A binder for this site on Cmr5, a protein associated with type III-B CRISPR systems, faced a mixed chemical problem. The helical surface placed aliphatic side chains and a tyrosine ring among serines, glutamates and basic residues, so covering its greasy parts also meant accommodating polar neighbours. All structures and binding effects described here came from computation, not experiment.

Target sequence: MESRDNTLSKRAFDFINEHKATYSETEKEKAKKKEKAADIRTELEGLPAKIKINGLSQTLIFLLEKSKTDNSGNEQNDRYLIGKELVEYLASTQKKLQKSQTGKQLTDYPEEAYKICSNNLRHATAEAVAYTAWLKRMAKAIIPKKETGKAKNEVSDEN

Starting binder, a 65-residue minibinder: QSDQEEQISSLINLVEYFVNHGALGKFSPEFRQEILKQFPRFLRDSDDEDERERIRRLIRALREA

In silico complex, binder last:
Amino acid sequence: MESRDNTLSKRAFDFINEHKATYSETEKEKAKKKEKAADIRTELEGLPAKIKINGLSQTLIFLLEKSKTDNSGNEQNDRYLIGKELVEYLASTQKKLQKSQTGKQLTDYPEEAYKICSNNLRHATAEAVAYTAWLKRMAKAIIPKKETGKAKNEVSDEN
Amino acid sequence: QSDQEEQISSLINLVEYFVNHGALGKFSPEFRQEILKQFPRFLRDSDDEDERERIRRLIRALREA
């Protein structure tokens, strides 16, 4: 049996690795993947603090409210992907909810979010902070910062 | 106490979000009935009239779903 930290770090790595910018055949598709990965990193960098400051339920509402999918299931934004992953992780940490498979669509999360908060909010919040800290750490290690590599004349306005 | 108040507030906020976005139909009928058992207690225990009105609206929405 693996330690809890090994399990969390592997889960976080798998999630980030799936959504990092990688090889693409076209420059247009490569740029799109890079922007999406950068958005995921940006959201995760603030996520542990958002949970600590605003609480778990407000953070889940934020992710659900700002999420996007099109009607054909194409293109899901960073907040949808992160919110889905967080809810699925939290459900997996509670024995009462482990038989309840999280759905593949955003609309399946309302019941799971309620159950998570109703079962043990303090525990769920601590688990969320712990896991999002791993997600943040992995995102910073694997996804390049969005900051420009174009240092020609843009660097001076950062000073 | 404060943990209980935070939990109750969290549950009210979640249900309110789902009502406002038309997502109550995603709760099973059985689960909606479980919420309907919990929310009247939240109403009785609330001292904040604005919160009490929110809870009443949510109970009505749950019953009509």

The binder's first helix lay along the site, with a loop and the second helix alongside. Every mutation was made in the binder, and each candidate was compared with the working design, the best one up to that point.

## Candidate 1: position 35

Isoleucine 35 to valine shortened a second-helix side chain that rested on target Tyr114. Predicted affinity increased, and this became the working design. Valine touched the same ring with one carbon fewer, so the contacts offered no clear explanation for the gain.

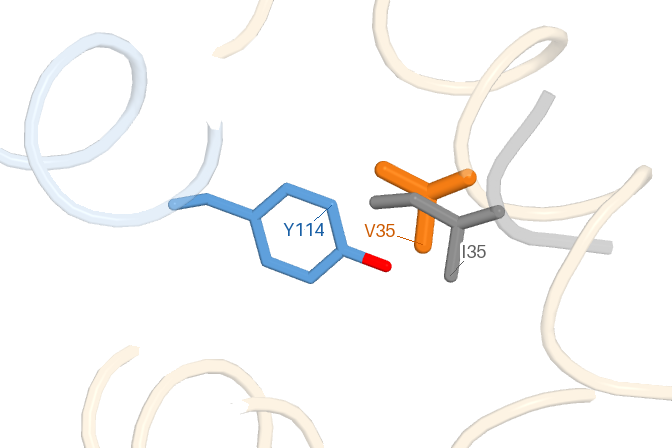
Isoleucine 35 to valine beside Tyr114, with the old side chain gray, the new one orange and the target blue. Only one of the repeated predictions is pictured each time, with dashes for its possible hydrogen bonds; a bond that most other predictions lack is treated as absent in the text.

## Candidate 2: position 38

Glutamine 38 to leucine replaced a second-helix amide that hydrogen-bonded to target Tyr114. Predicted affinity decreased sharply, and glutamine stayed. Leucine only grazed the tyrosine, while binder Phe31 lost target Lys115 and binder Phe39 lost Tyr114. The hydrogen bond, which leucine cannot make, may have helped seat this helix.

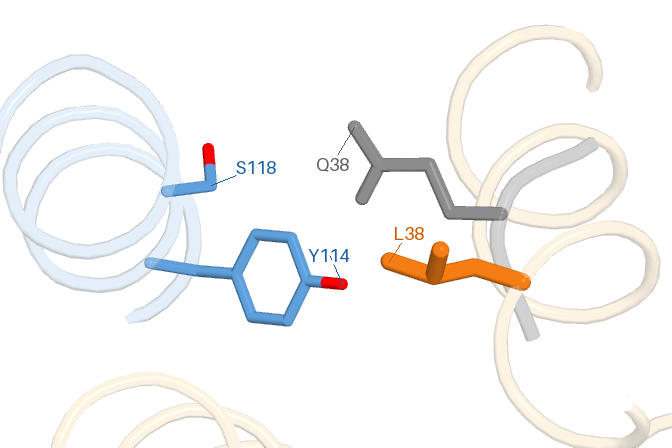
Glutamine 38 to leucine, with target Tyr114 and Ser118.

## Candidate 3: position 15

Valine 15 to tyrosine enlarged a first-helix residue that sat against target Tyr114. The result was a large decrease in predicted affinity, so valine was retained. No reliable bound arrangement emerged, perhaps because a second ring could not fit in the space valine had occupied.

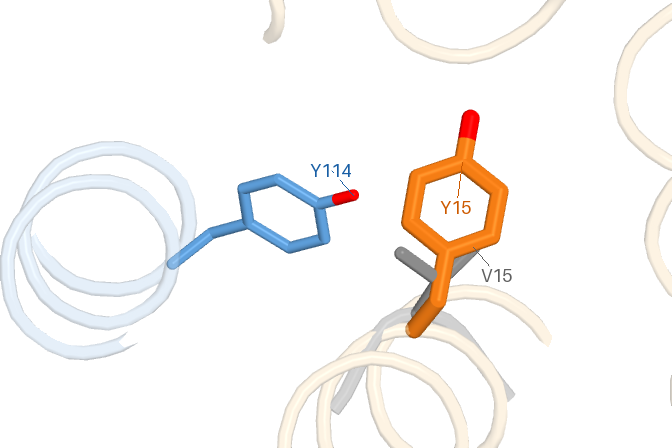
Valine 15 to tyrosine near target Tyr114.

## Candidate 4: positions 7, 14 and 23

This candidate combined glutamine 7 to arginine, leucine 14 to phenylalanine and alanine 23 to methionine. In the first helix, Gln7 had hydrogen-bonded to the backbone of target Cys117 and Ser118 and touched Leu121, while Leu14 had contacted target Ser57, Ile61, Ala113 and Cys117. Ala23, in the loop, had brushed target Pro110.

Predicted affinity increased, and all three were carried forward. Arg7 kept the bond to Ser118 and lay against Ser118 and Leu121. Phe14 spanned target Ile61, Ala113 and Tyr114, Met23 just reached target Leu64, and binder Phe39 lost its Tyr114 contact. A broad ring plausibly suited that nonpolar patch, but no mutation could be credited individually.

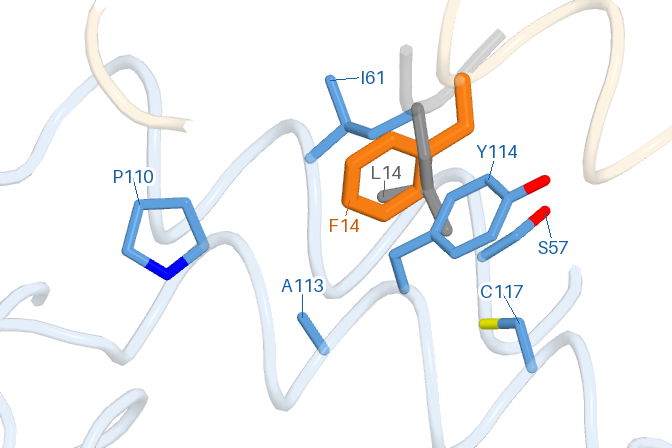
Leucine 14 to phenylalanine among target Ser57, Ile61, Pro110, Ala113, Tyr114 and Cys117.

## Candidate 5: position 21

Histidine 21 to arginine changed a first-helix residue with no consistent target contact. Predicted affinity decreased steeply, and the mutation was dropped. Arginine found no steady partner either, leaving the loss unexplained by contacts.

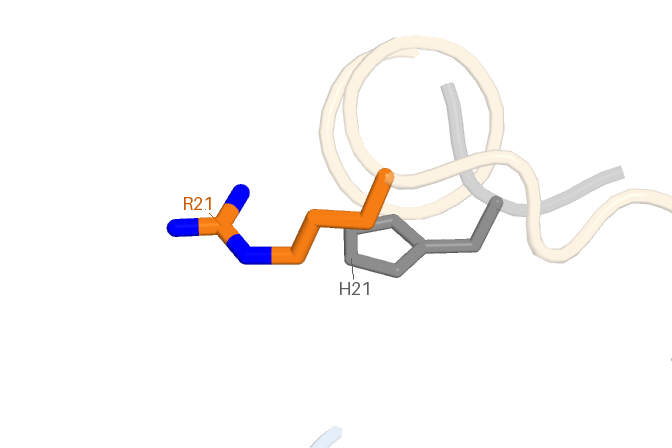
Histidine 21 to arginine, with no target residue near enough to be drawn.

## Candidate 6: position 10

Serine 10 to proline altered a first-helix residue that hydrogen-bonded to target Ser57. A large decrease in predicted affinity followed, and serine remained. Proline touched target Leu121 instead, and binder Arg7 lost its bond to the target's Ser118 backbone. Lacking both a hydroxyl and a backbone NH, proline probably gave up a polar anchor and distorted the helix as well.

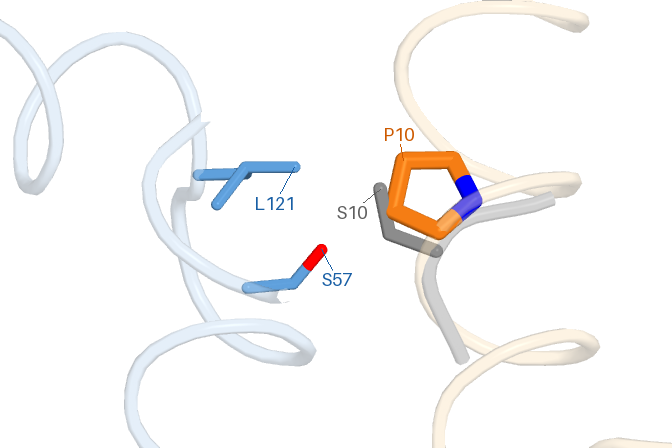
Serine 10 to proline, with target Ser57 and Leu121.

## Candidate 7: positions 17, 31 and 35

Tyrosine 17 to arginine came with phenylalanine 31 to tyrosine and valine 35 to phenylalanine. Tyr17, in the first helix, had lain on target Ile61 and Glu65 and hydrogen-bonded to the glutamate. In the second helix, Phe31 had contacted target Glu111, Tyr114 and Lys115, and Val35 had touched Tyr114.

Predicted affinity decreased greatly, and none was kept. The complex could not be modelled with confidence. Crowding around Tyr114 or loss of the ring over Ile61 could have been responsible.

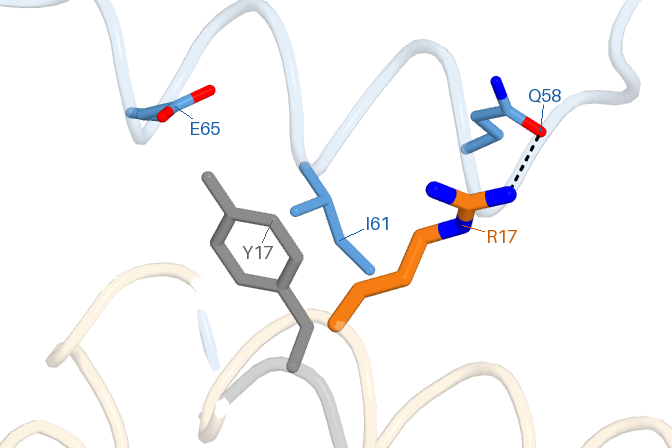
Tyrosine 17 to arginine near target Gln58, Ile61 and Glu65.

## Candidate 8: position 14

Phenylalanine 14 to glutamine put an amide where a ring had covered target Ile61, Ala113 and Tyr114. Predicted affinity decreased, so phenylalanine stayed. Glutamine still touched Ile61 and Tyr114 and gained a hydrogen bond to target Ser57, but lost Ala113. The new bond apparently did not repay the loss of nonpolar coverage.

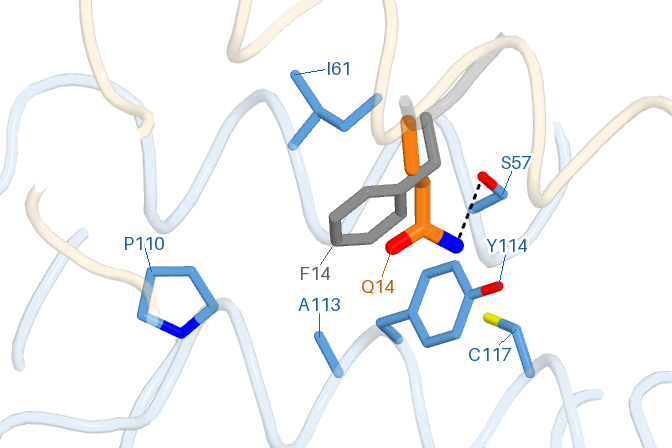
Phenylalanine 14 to glutamine among target Ser57, Ile61, Ala113 and Tyr114.

## Candidate 9: positions 7, 17 and 50

The mutations here were arginine 7 to lysine, tyrosine 17 to glutamine and aspartate 50 to asparagine. Arg7 had bonded to the target's Ser118 backbone and touched Leu121, and Tyr17 had engaged target Ile61 and Glu65. Asp50, in the third helix, had no lasting target contact.

Together they decreased predicted affinity by a wide margin and were discarded. No dependable binding mode appeared. Two hydrogen-bonding contacts had been altered at once, and their effects could not be separated from each other or from the change at position 50.

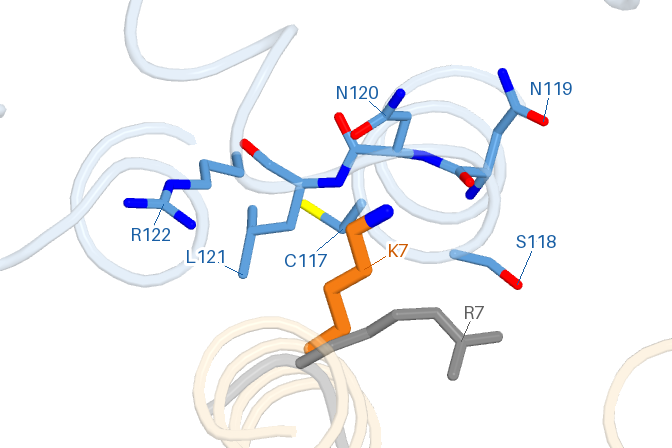
Arginine 7 to lysine, overlaid on the earlier design's pose, near target Cys117, Ser118, Leu121 and Arg122.

## Candidate 10: position 31

Phenylalanine 31 to lysine exchanged the ring lying against target Glu111, Tyr114 and Lys115 for a flexible, charged chain. Predicted affinity showed a large decrease, and the working design was unchanged. The binder could no longer be placed reliably. Although lysine might have paired with Glu111, it probably covered Tyr114 poorly and may have been repelled by Lys115.

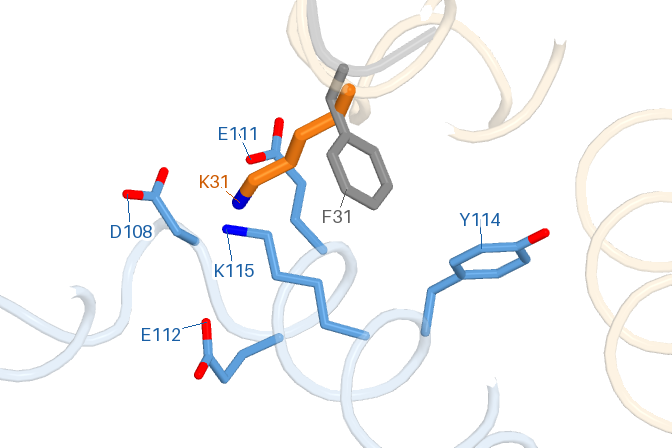
Phenylalanine 31 to lysine, overlaid on the earlier design's pose, near target Glu111, Tyr114 and Lys115.

## Candidate 11: positions 7, 11 and 23

Arginine 7 to asparagine was joined by leucine 11 to isoleucine and methionine 23 to tryptophan. Arg7 had contacted target Ser118 and Leu121, first-helix Leu11 had nestled against target Tyr114, Cys117 and Ser118, and Met23 had skimmed target Leu64.

Predicted affinity decreased heavily, and the set was rejected. With no trustworthy complex to inspect, shorter reach at position 7, altered branching at 11 and added bulk at 23 all remained possible causes.

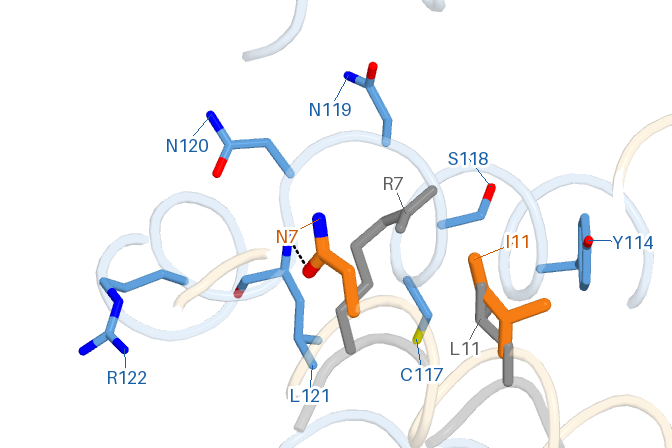
Arginine 7 to asparagine and leucine 11 to isoleucine, with target Tyr114, Cys117, Ser118 and Leu121.

## Candidate 12: position 17

Tyrosine 17 to glutamate changed the residue that covered target Ile61 and hydrogen-bonded to Glu65. The decrease in predicted affinity was large, and tyrosine was retained. Glutamate contacted target Gln58 and Ile61 but not Glu65. Binder His21 gained contact with Glu65, while binder Gln38 lost a hydrogen bond it had been making to target Ser118. An acid was probably a poor substitute for a ring that offered both nonpolar surface and a donor to a carboxylate.

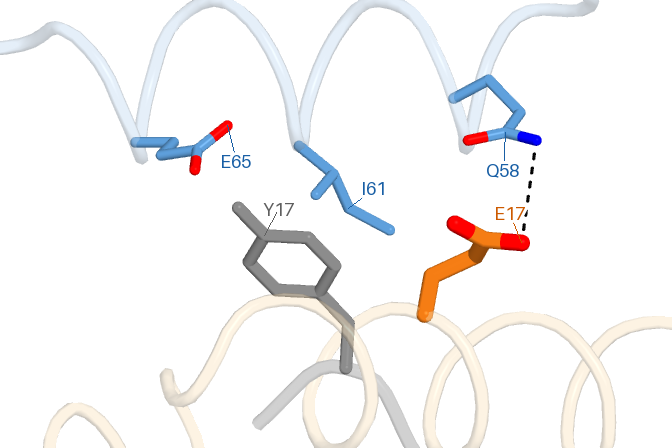
Tyrosine 17 to glutamate, with target Gln58, Ile61 and Glu65.

## Candidate 13: positions 6, 27 and 31

This candidate carried glutamate 6 to proline, phenylalanine 27 to tyrosine and phenylalanine 31 to tryptophan. Glu6, in the first helix, had only brushed target Leu121. Phe27, in the loop, had rested on target Pro110, Glu111 and Tyr114, and Phe31 on Glu111, Tyr114 and Lys115.

Predicted affinity decreased drastically, so none went forward. The binding geometry was uncertain. Proline may have disturbed the helix, or the larger rings may have crowded each other.

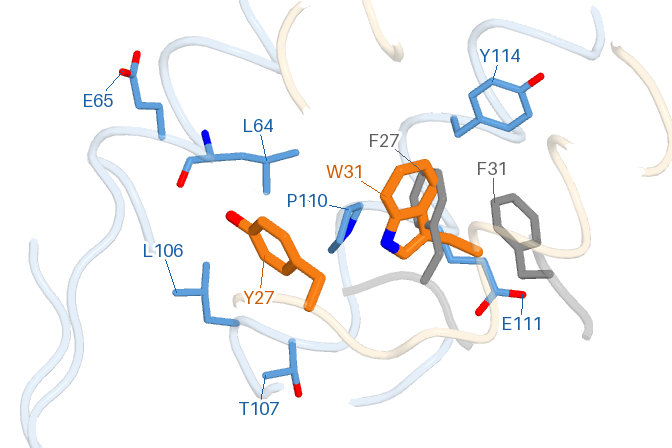
Phenylalanine 31 to tryptophan and phenylalanine 27 to tyrosine near target Pro110, Glu111 and Tyr114.

## Candidate 14: positions 3, 10 and 31

Aspartate 3 to leucine accompanied serine 10 to phenylalanine and phenylalanine 31 to leucine. Asp3, early in the first helix, had formed a salt bridge with target Arg122. Ser10 had bonded to target Ser57, and Phe31 had touched target Glu111, Tyr114 and Lys115.

The trio caused a large decrease in predicted affinity and was set aside. No convincing complex formed in the model. Removing an ion pair, a hydroxyl and a ring together left the individual costs unknown.

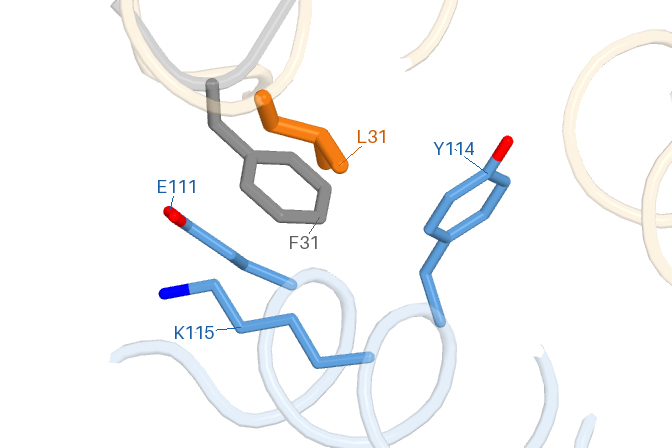
Phenylalanine 31 to leucine beside target Glu111, Tyr114 and Lys115.

## Candidate 15: position 18

Phenylalanine 18 to methionine swapped a first-helix ring touching target Pro110 for a flexible nonpolar chain. Predicted affinity increased, making this the working design. Methionine lay against target Ile61 instead. Binder Ser10 and Asn13 gained backbone-mediated hydrogen bonds to target Ser57 and Gln58, respectively, and binder His21 gained contact with target Glu65. The slimmer side chain may have let the helix settle more closely.

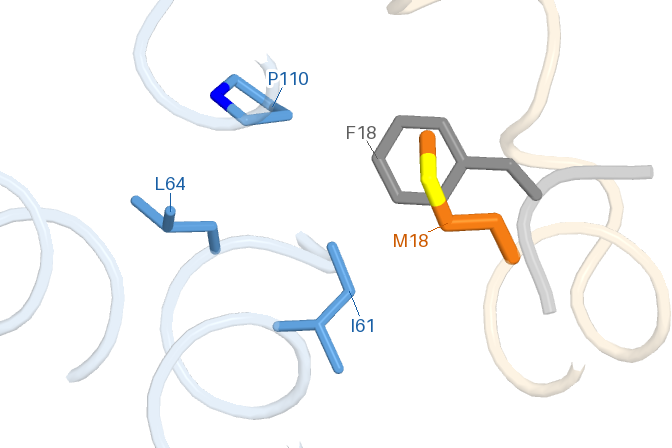
Phenylalanine 18 to methionine, with target Ile61, Leu64 and Pro110.

## Candidate 16: position 21

Histidine 21 to arginine was tried on this background, where the histidine touched and hydrogen-bonded to target Glu65. Predicted affinity decreased sharply, and histidine stayed. Arginine formed a salt bridge with Glu65 but came close to the positive charge of target Lys66. Binder Ser10 lost its backbone-mediated bond to target Ser57, and binder Gln38 stopped resting on target Tyr114. Repulsion may have contributed, though it could not explain why arginine had also fared badly without steady contacts in candidate 5.

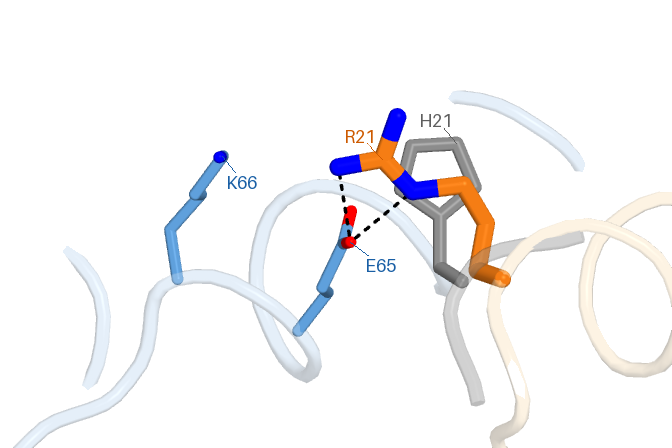
Histidine 21 to arginine beside target Glu65 and Lys66.

## Candidate 17: positions 15, 27 and 39

Valine 15 to isoleucine was combined with phenylalanine 27 to methionine and phenylalanine 39 to alanine. Val15 had touched target Tyr114, Phe27 had covered target Pro110, Glu111 and Tyr114, and second-helix Phe39 had grazed Tyr114.

A steep decrease in predicted affinity ruled out the combination. The binder's placement was unreliable. All three mutations bordered the same tyrosine and may have reshaped the pocket around it, but none was tested alone.

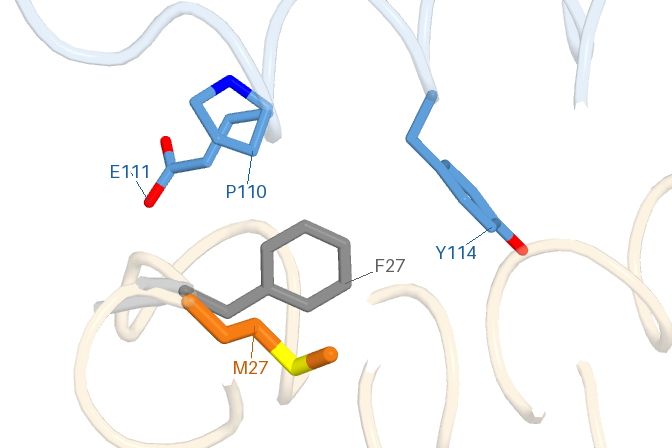
Phenylalanine 27 to methionine, overlaid on the earlier design's pose, with target Pro110, Glu111 and Tyr114.

## Candidate 18: position 35

Valine 35 to isoleucine restored the starting residue at a position touching target Tyr114. Predicted affinity was essentially unchanged, and the working design kept valine. Isoleucine made the same contact, suggesting that valine's earlier advantage depended on the surrounding sequence.

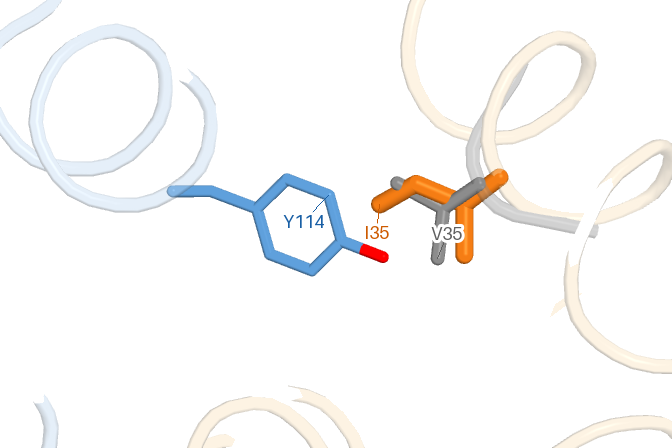
Valine 35 to isoleucine against target Tyr114.

## The resulting design

Candidate 15 was the best overall, with a confidently modelled interface and a large increase in predicted affinity over the start. It carried isoleucine 35 to valine, glutamine 7 to arginine, leucine 14 to phenylalanine, alanine 23 to methionine and phenylalanine 18 to methionine.

Final sequence: QSDQEERISSLINFVEYMVNHGMLGKFSPEFRQEVLKQFPRFLRDSDDEDERERIRRLIRALREA

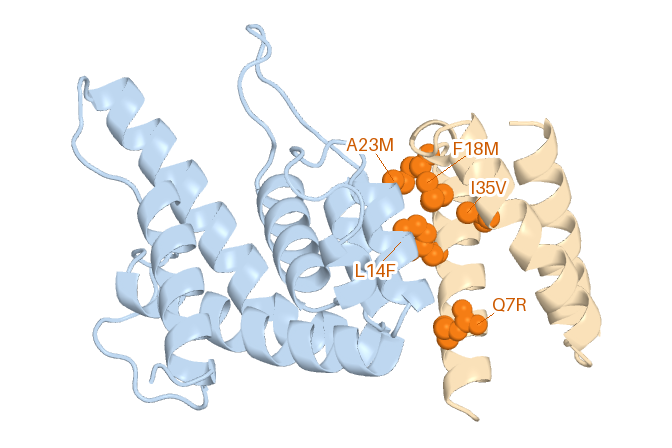
The final complex, with the target pale blue, the binder pale orange and side chains that differ from the start as orange spheres.

## What the predictions favored

The predictions favored a close-fitting nonpolar pocket around target Tyr114, built from binder Leu11, Phe14, Val15, Phe27, Phe31 and either valine or isoleucine at 35, with Gln38 supplying a hydrogen bond. Over target Ile61, they preferred phenylalanine to glutamine at binder position 14, methionine to phenylalanine at 18, and tyrosine to glutamate at 17.

Around these patches, the preferred design paired binder Tyr17 and His21 with target Glu65, and binder Ser10 and Asn13 with target Ser57 and Gln58. Binder Arg7 bonded to the target's Ser118 backbone and binder Asp3 to target Arg122, although neither was tested alone.

The changes to avoid in the binder were a bulky ring at 15, proline at 10, lysine at 31, arginine at 21 and leucine in place of the amide at 38. A new hydrogen bond or salt bridge was not enough to increase predicted affinity when existing contacts were lost in exchange.